Mutational series of a nanobody against a bacterial DUF4865 domain-containing protein

Target, a bacterial DUF4865 domain-containing protein: MHAQIITYQLNDISQAEYLKQMVEPDAPILANVKGLISKVWLADKEKNAYGGFYLWESKTAMDEFMHSDLVKAVVSRPFVKNVSSADYEVNEKASLITRGLK

Starting nanobody, numbered sequentially along the chain: EVQLVESGGGVVQPGGSLRLSCAASGFTFSISAMYWYRQAAGIERELIASIYMDGRAEYVDSVKGRFTISRDNSENTMYLQMNSLRAEDTGLYYCTAKEILVSGNRLTVNDNYWGQGTLVTVSS

The predicted pose of the binder on its target:
């Protein structure tokens, strides 16, 4: 199991248009990504920081996603800036205790 | 070392046409998404057109049907064909690029590449 935090900033787009053009159409697409267990969508308007916390079945599934045409399309959007990714192994035993996993 | 140089701006009458060029160097053009923005006096820059690595284009409503974005990867150049020009199209036109590098297991996005702009004046 592997965890990932992806963050980005928004330029020249309103919150309503960001939701309409990216969040709403992308969420059902991401729900079908191979090996994605879950994504929590993150937002901080004050800091201009947006993104997601991803839980993957494996690092291989995450790596395949990061090289996909889907990710290339997402990062190519003109209003998406300064994309950053960090990833981590998961302590599964502890995470089950705190209900971070099923 | 990264350079984007716009050209082809000028003065035209309403209903006229112009073709803008954006010559790129210092980054890998073929793996870059490319964009045209414009800025009228006293207004923030606005996106007008996008062209992706696969040639797919997107437009804002105000230019749809009048403007055509295109790219020539062999010449490292993006174009904007502007037809049926209106007074409200007057402004500085900028190109910008987003280089998307996939090498081995790494994805790197280099953005914030901007040109200096080319002036388009539509006057009657």
């Amino acid at each position: 199991m592997h965890a990932q935090i992806i963050t980005y900033q928004l330029n020249d787009i309103s919150q309503a248009e960001y939701l309409k053009q990216m969040v709403e159409p992308d969420a059902p697409i991401l729900a079908n990504v191979k090996g994605l267990i879950s994504k929590v969508w993150l937002a901080d308007k004050e800091k201009n920081a947006y993104g997601g916390f991803y839980l993957w079945e494996s690092k291989t599934a995450m790596d395949e996603f990061m090289h996909s045409d889907l990710v290339k399309a997402v990062v190519s959007r003109p209003f998406v800036k300064n994309v950053s990714s960090a990833d981590y192994e998961v302590n599964e035993k502890a995470s089950l205790i705190t209900r971070g996993l099923k | 070392e990264v350079q984007l140089v716009e050209s082809g701006g000028g003065v035209v009458q309403p209903g006229g046409s112009l073709r803008l060029s954006c010559a790129a160097s210092g980054f890998t053009f073929s793996i870059s998404a490319m964009y045209w923005y414009r800025q009228a006096a006293g207004i923030e820059r606005e996106l007008i057109a996008s062209i992706y690595m696969d040639g797919r284009a997107e437009y804002v409503d105000s230019v749809k049907g009048r403007f055509t974005i295109s790219r020539d990867n062999s010449e490292n150049t993006m174009y904007l064909q502007m037809n049926s020009l209106r007074a409200e199209d007057t402004g500085l036109y900028y190109c910008t690029a987003k280089e998307i590098l996939v090498s081995g297991n790494r994805l790197t996005v280099n953005d914030n590449y901007w040109g200096q702009g080319t002036l388009v004046t539509v006057s009657s």

All structures and binding outcomes described here are computational predictions rather than measurements.

The first mutant carries Y52W and D111L, and modeling suggests that it loses much of its affinity for the target. In the parent sequence, binder Y52 in CDR2 rests against target S76, while D111 in CDR3 lies against target K81 and hydrogen bonds to the backbone of N82. The mutant cannot be placed reliably on the target. Leucine lacks a polar side chain and tryptophan may be too large, but their effects cannot be separated.

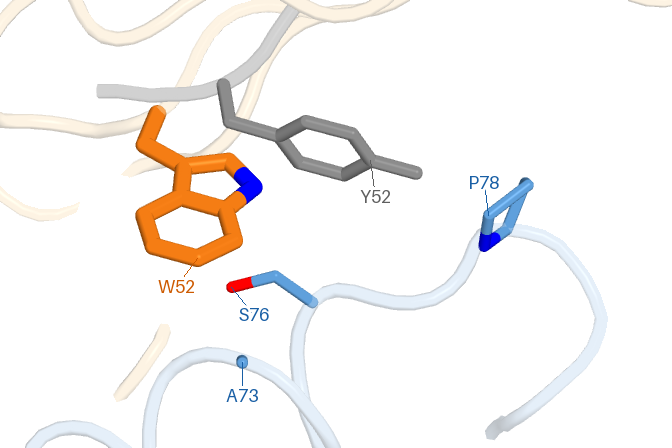
Y52W near target A73, S76 and P78, with the old side chain in gray, the new one in orange and target residues in blue. Throughout, dashed lines are the polar contacts of just the one model drawn; the text goes by what most predictions agree on, which may be fewer bonds.

K98F probably leaves the nanobody binding far less tightly. Binder K98 in CDR3 hydrogen bonds to the backbone of target V75, R77 and V80, and no dependable complex emerges with phenylalanine. A lysine amine suits a cluster of backbone carbonyls, which an aromatic ring presumably leaves unsatisfied.

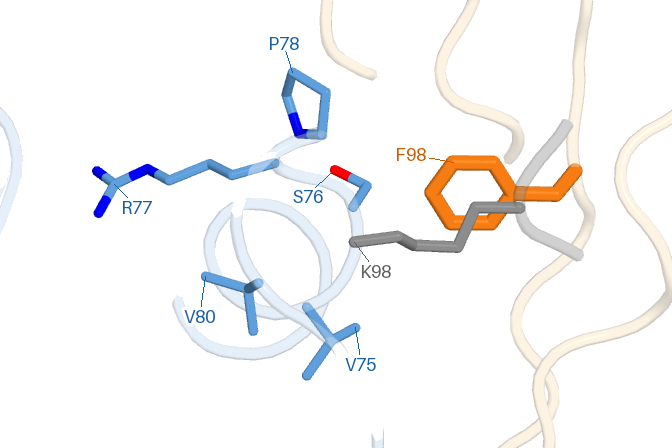
K98F beside target V75, S76, R77, P78 and V80.

The main point about V102F with D111E is that the pair is predicted to strengthen the interaction. In CDR3, V102 touches only target H67, whereas F102 also reaches M66 and K72. E111 keeps the aspartate's contacts with target K81 and N82, and binder N105 gains a hydrogen bond to target D63. Either mutation could be responsible, and both enter the parent sequence.

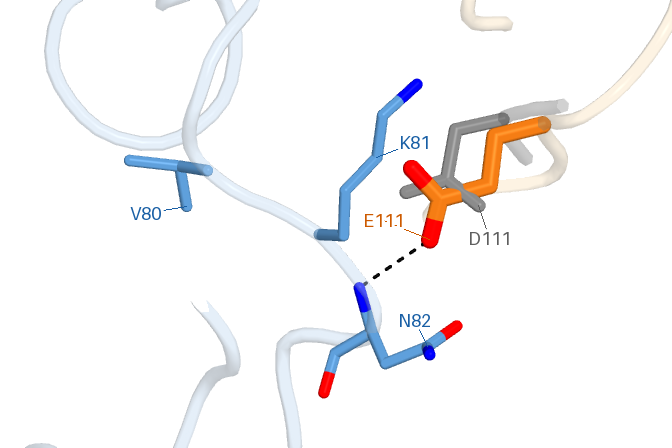
D111E beside target V80, K81 and N82.

Following I100L and E111W, the binder is expected to hold the target much less tightly. In the parent, I100 in CDR3 sits against target V75 and S76, and E111 bonds to the backbone of target N82. The mutant has no well-defined binding mode, which could reflect the altered branching at 100, the bulky ring at 111, or both.

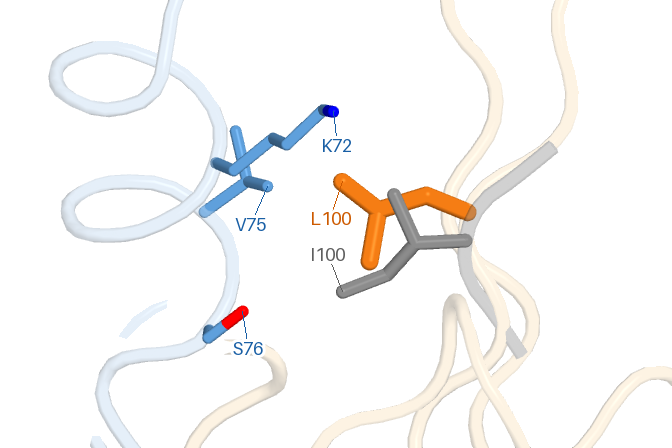
I100L near target K72, V75 and S76.

Y52S and I100H, when placed in the parent sequence, shift predicted binding sharply for the worse. Both original side chains lean on target S76, and I100 also covers target V75. A much smaller residue at 52 and a more polar one at 100 may dismantle this patch, although the mutant complex is too uncertain to show it.

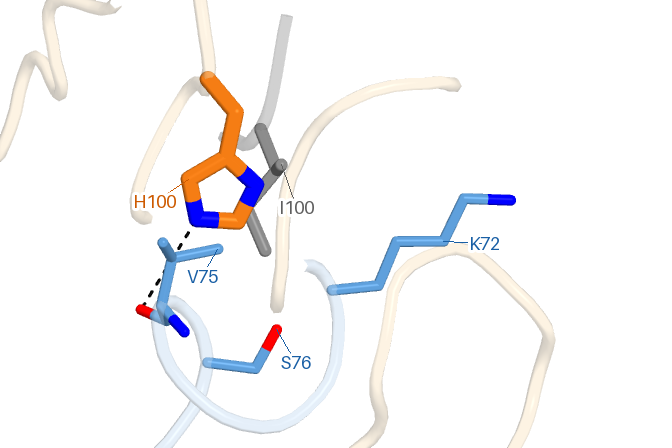
I100H near target K72, V75 and S76.

What I100T and R106V do to modeled binding is weaken it greatly, leaving no reliable placement. Binder R106 in CDR3 has no persistent target contact in this parent, so reduced hydrophobic contact between position 100 and target V75 is the simpler explanation. An effect of V106 on loop shape remains possible.

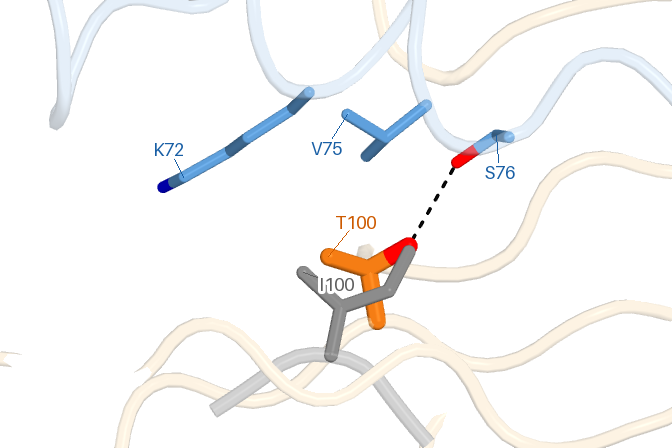
I100T near target K72, V75 and S76.

Modeling suggests that, with I31E and F102V, the binder gains affinity. I31 in CDR1 makes no lasting contact, whereas E31 brushes target K72, bringing a negative charge near the lysine. Restoring V102 gives up that position's contacts with target M66 and K72, and the bond from binder N105 to target D63 disappears. Charge attraction may outweigh these losses, though the contacts alone do not explain the gain. Both mutations are carried forward.

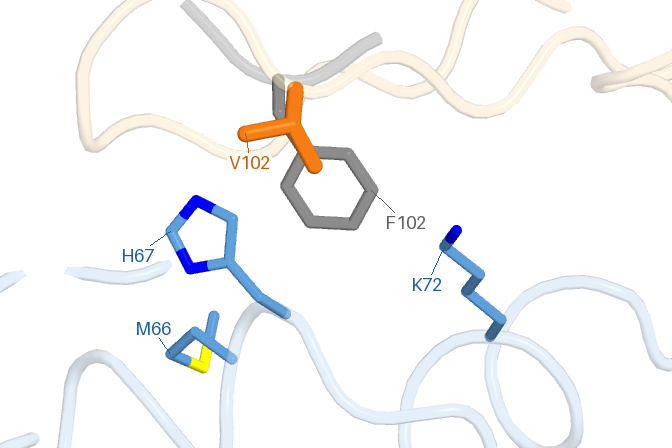
F102V beside target M66, H67 and K72.

A33N together with K98T probably leaves binding far weaker. Binder A33 in CDR1 fits against target S76, where asparagine may crowd the interface, and threonine is likely too short to reach the target backbone that K98 engages. The model yields no trustworthy complex in which to distinguish these effects.

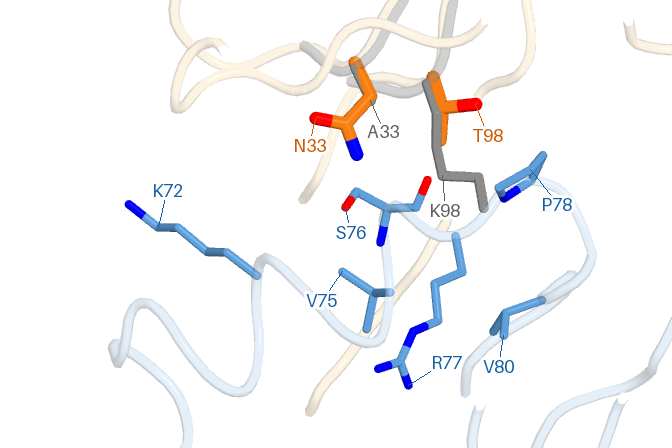
K98T and A33N, with the mutant laid onto the parent's pose, near target K72, V75 to P78 and V80.

The key point about E111Y is that it is predicted to weaken the interaction severely. The glutamate lies along target K81 and bonds to the N82 backbone, while the tyrosine mutant finds no settled position. This single mutation suggests that the site prefers a slender acidic side chain to an aromatic one, perhaps because of the neighboring lysine.

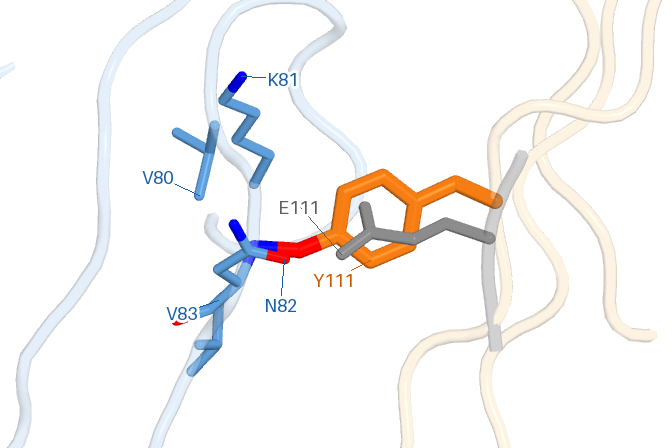
E111Y beside target V80, K81, N82 and V83.

Following E58D and E111D, the nanobody is expected to bind less tightly. Position 58 in CDR2 has no stable target contact with either residue, and D111 retains the contacts with target K81 and N82. Glutamate's extra reach at 111 may give better geometry, but the contacts do not account for the decline, and E58D may contribute.

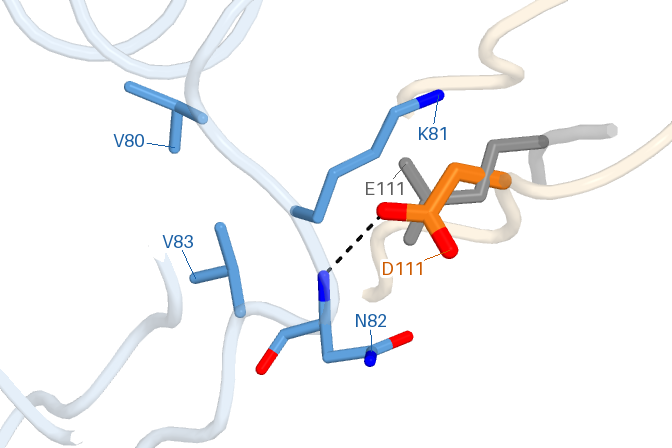
E111D beside target V80, K81, N82 and V83.

L107H, when introduced into the parent sequence, shifts computed binding unfavorably. L107 in CDR3 touches target M66. Histidine keeps that contact, hydrogen bonds to the M66 backbone and also meets target V71 and V75. The added contacts bring no net benefit, possibly because burying a polar ring among hydrophobic side chains costs more than the hydrogen bond returns.

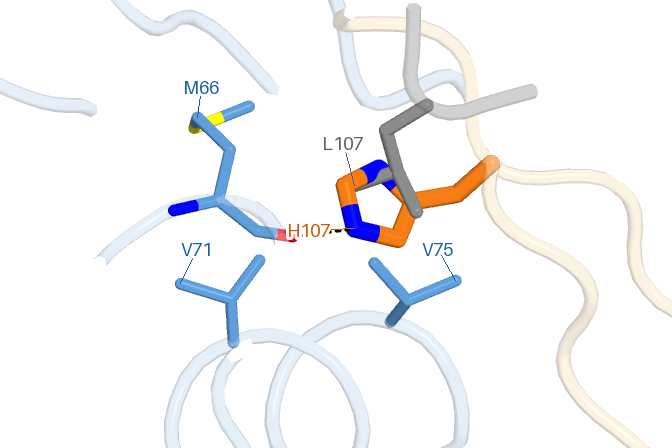
L107H among target M66, V71 and V75.

The predicted effect of M53N with K98Y is to weaken binding drastically. Binder M53 in CDR2 only grazes target K72 and S76, whereas K98 bonds to the backbone of target V75, R77 and V80. No credible complex results. The resemblance to K98F points to loss of the lysine, without excluding a role for M53N.

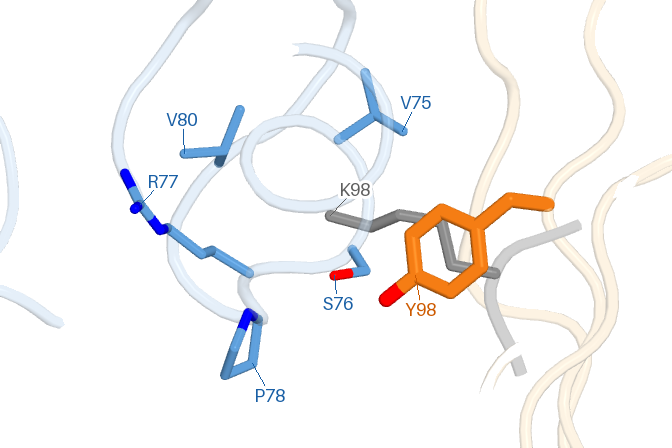
K98Y beside target V75, S76, R77, P78 and V80.

Modeling suggests that, upon Y35Q, the binder loses affinity. Y35 in CDR1 rests on target P78 and hydrogen bonds to the backbone of target S76. Glutamine preserves the proline contact but not the bond, presumably because it cannot reach as far as the tyrosine hydroxyl.

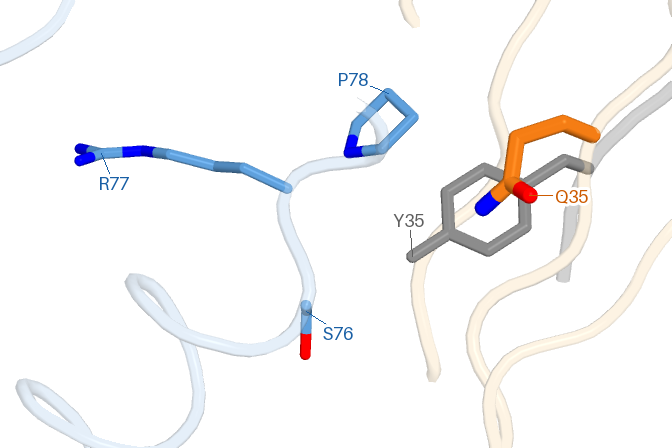
Y35Q beside target S76, R77 and P78.

N105G probably leaves the nanobody binding more tightly. N105 in CDR3 skims target K59, D63 and H67, and glycine likewise makes only glancing contacts, with target Q4, M62, D63, M66 and H67. The gains appear in its neighbors: binder V102 reaches target M66, the G104 backbone hydrogen bonds to target K59, and R106 forms a salt bridge with target D87. Removing the side chain seems to let the loop settle more closely. This mutant becomes the parent sequence.

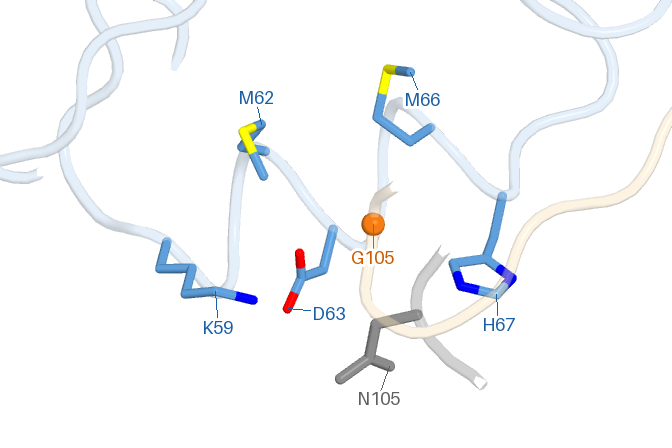
N105G near target K59, M62, D63, M66 and H67.

The point to note about Y35H with G105R is that the pair greatly weakens the modeled interaction. H35 still touches target P78 but lacks the bond to S76. R105 forms a salt bridge with target D63 and contacts H67, while binder G104 switches its backbone bond from target K59 to H67 and binder K98 gains contact with target S76. However, V102 leaves target M66 and R106 parts from target D87. The new salt bridge may come at the expense of the loop's wider fit, with Y35H plausibly adding to the loss.

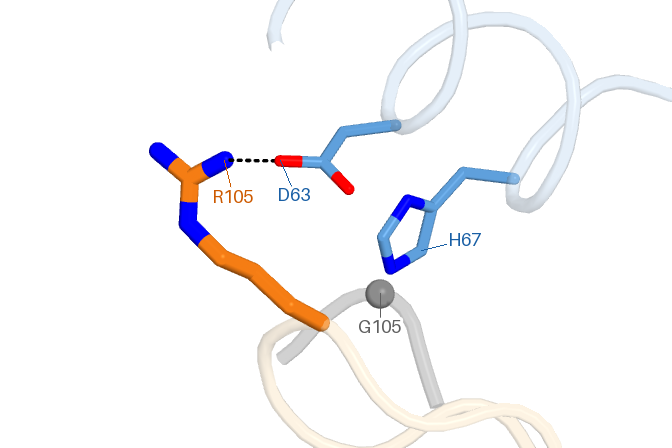
G105R near target D63 and H67, with the parent binder laid onto the mutant's pose.

Following L107I and V109W, binding is expected to be much weaker. In the current parent, L107 nestles against target M66 and V83 and bonds through its backbone to target S85, while V109, also in CDR3, meets target V75. The mutant's placement is unresolved. Either branching close to the backbone at 107 or added bulk at 109 could spoil a close hydrophobic fit.

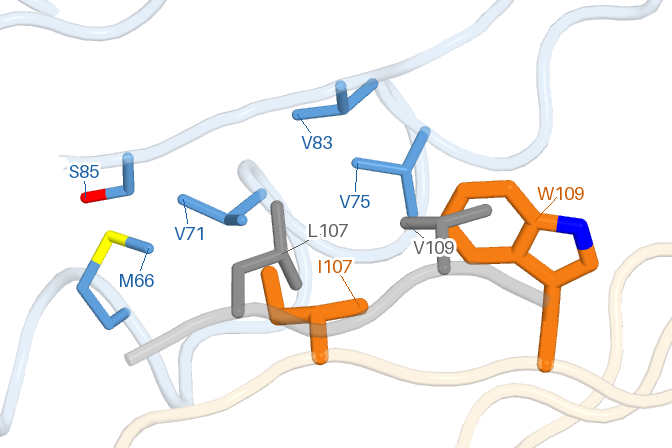
L107I and V109W near target M66, V71, V75, V83 and S85.

E31S and E111Y, when placed in the parent sequence, cause a large unfavorable shift in predicted binding. E31 forms a salt bridge with target K72 in this parent, and serine makes no consistent contact. Y111 touches and hydrogen bonds to target N82 but loses the contact with K81. Each mutation removes an acid from beside a target lysine, although the earlier result for E111Y suggests that it alone could explain the drop.

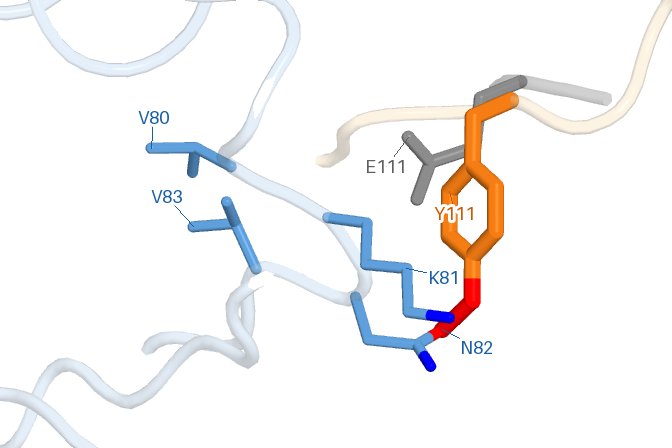
E111Y near target V80, K81, N82 and V83.

The best design of the series differs from the start by I31E, N105G and D111E, and is predicted to bind far better, with a confidently modeled interface.

Its sequence is: EVQLVESGGGVVQPGGSLRLSCAASGFTFSESAMYWYRQAAGIERELIASIYMDGRAEYVDSVKGRFTISRDNSENTMYLQMNSLRAEDTGLYYCTAKEILVSGGRLTVNENYWGQGTLVTVSS

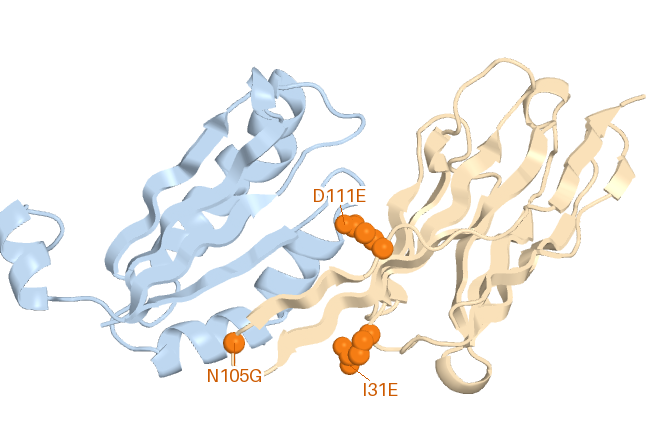
The whole final complex, with the target in pale blue, the binder in pale orange and side chains that differ from the start as orange spheres.

The predictions favor a binder that satisfies the target's backbone between V75 and N82. Single mutations support lysine at binder position 98, tyrosine at 35 and glutamate at 111. Around these, binder I100 and V109 cover target V75, Y52 meets target S76, and framework L47 rests on target P78. The preferences at 52, 100 and 109 are less certain because they come from double mutants, and position 47 is untested.

The predictions also favor glycine at binder position 105, which appears to let CDR3 bring V102 and L107 together on target M66 and pair R106 with target D87. An acid at 31 complements target K72, which binder M53 also touches. They disfavor replacing K98, placing aromatic residues at 111, shortening the side chain at 35 and putting a polar ring at 107. An added hydrogen bond or salt bridge does not by itself improve predicted affinity, and is best judged by its effect on the surrounding fit.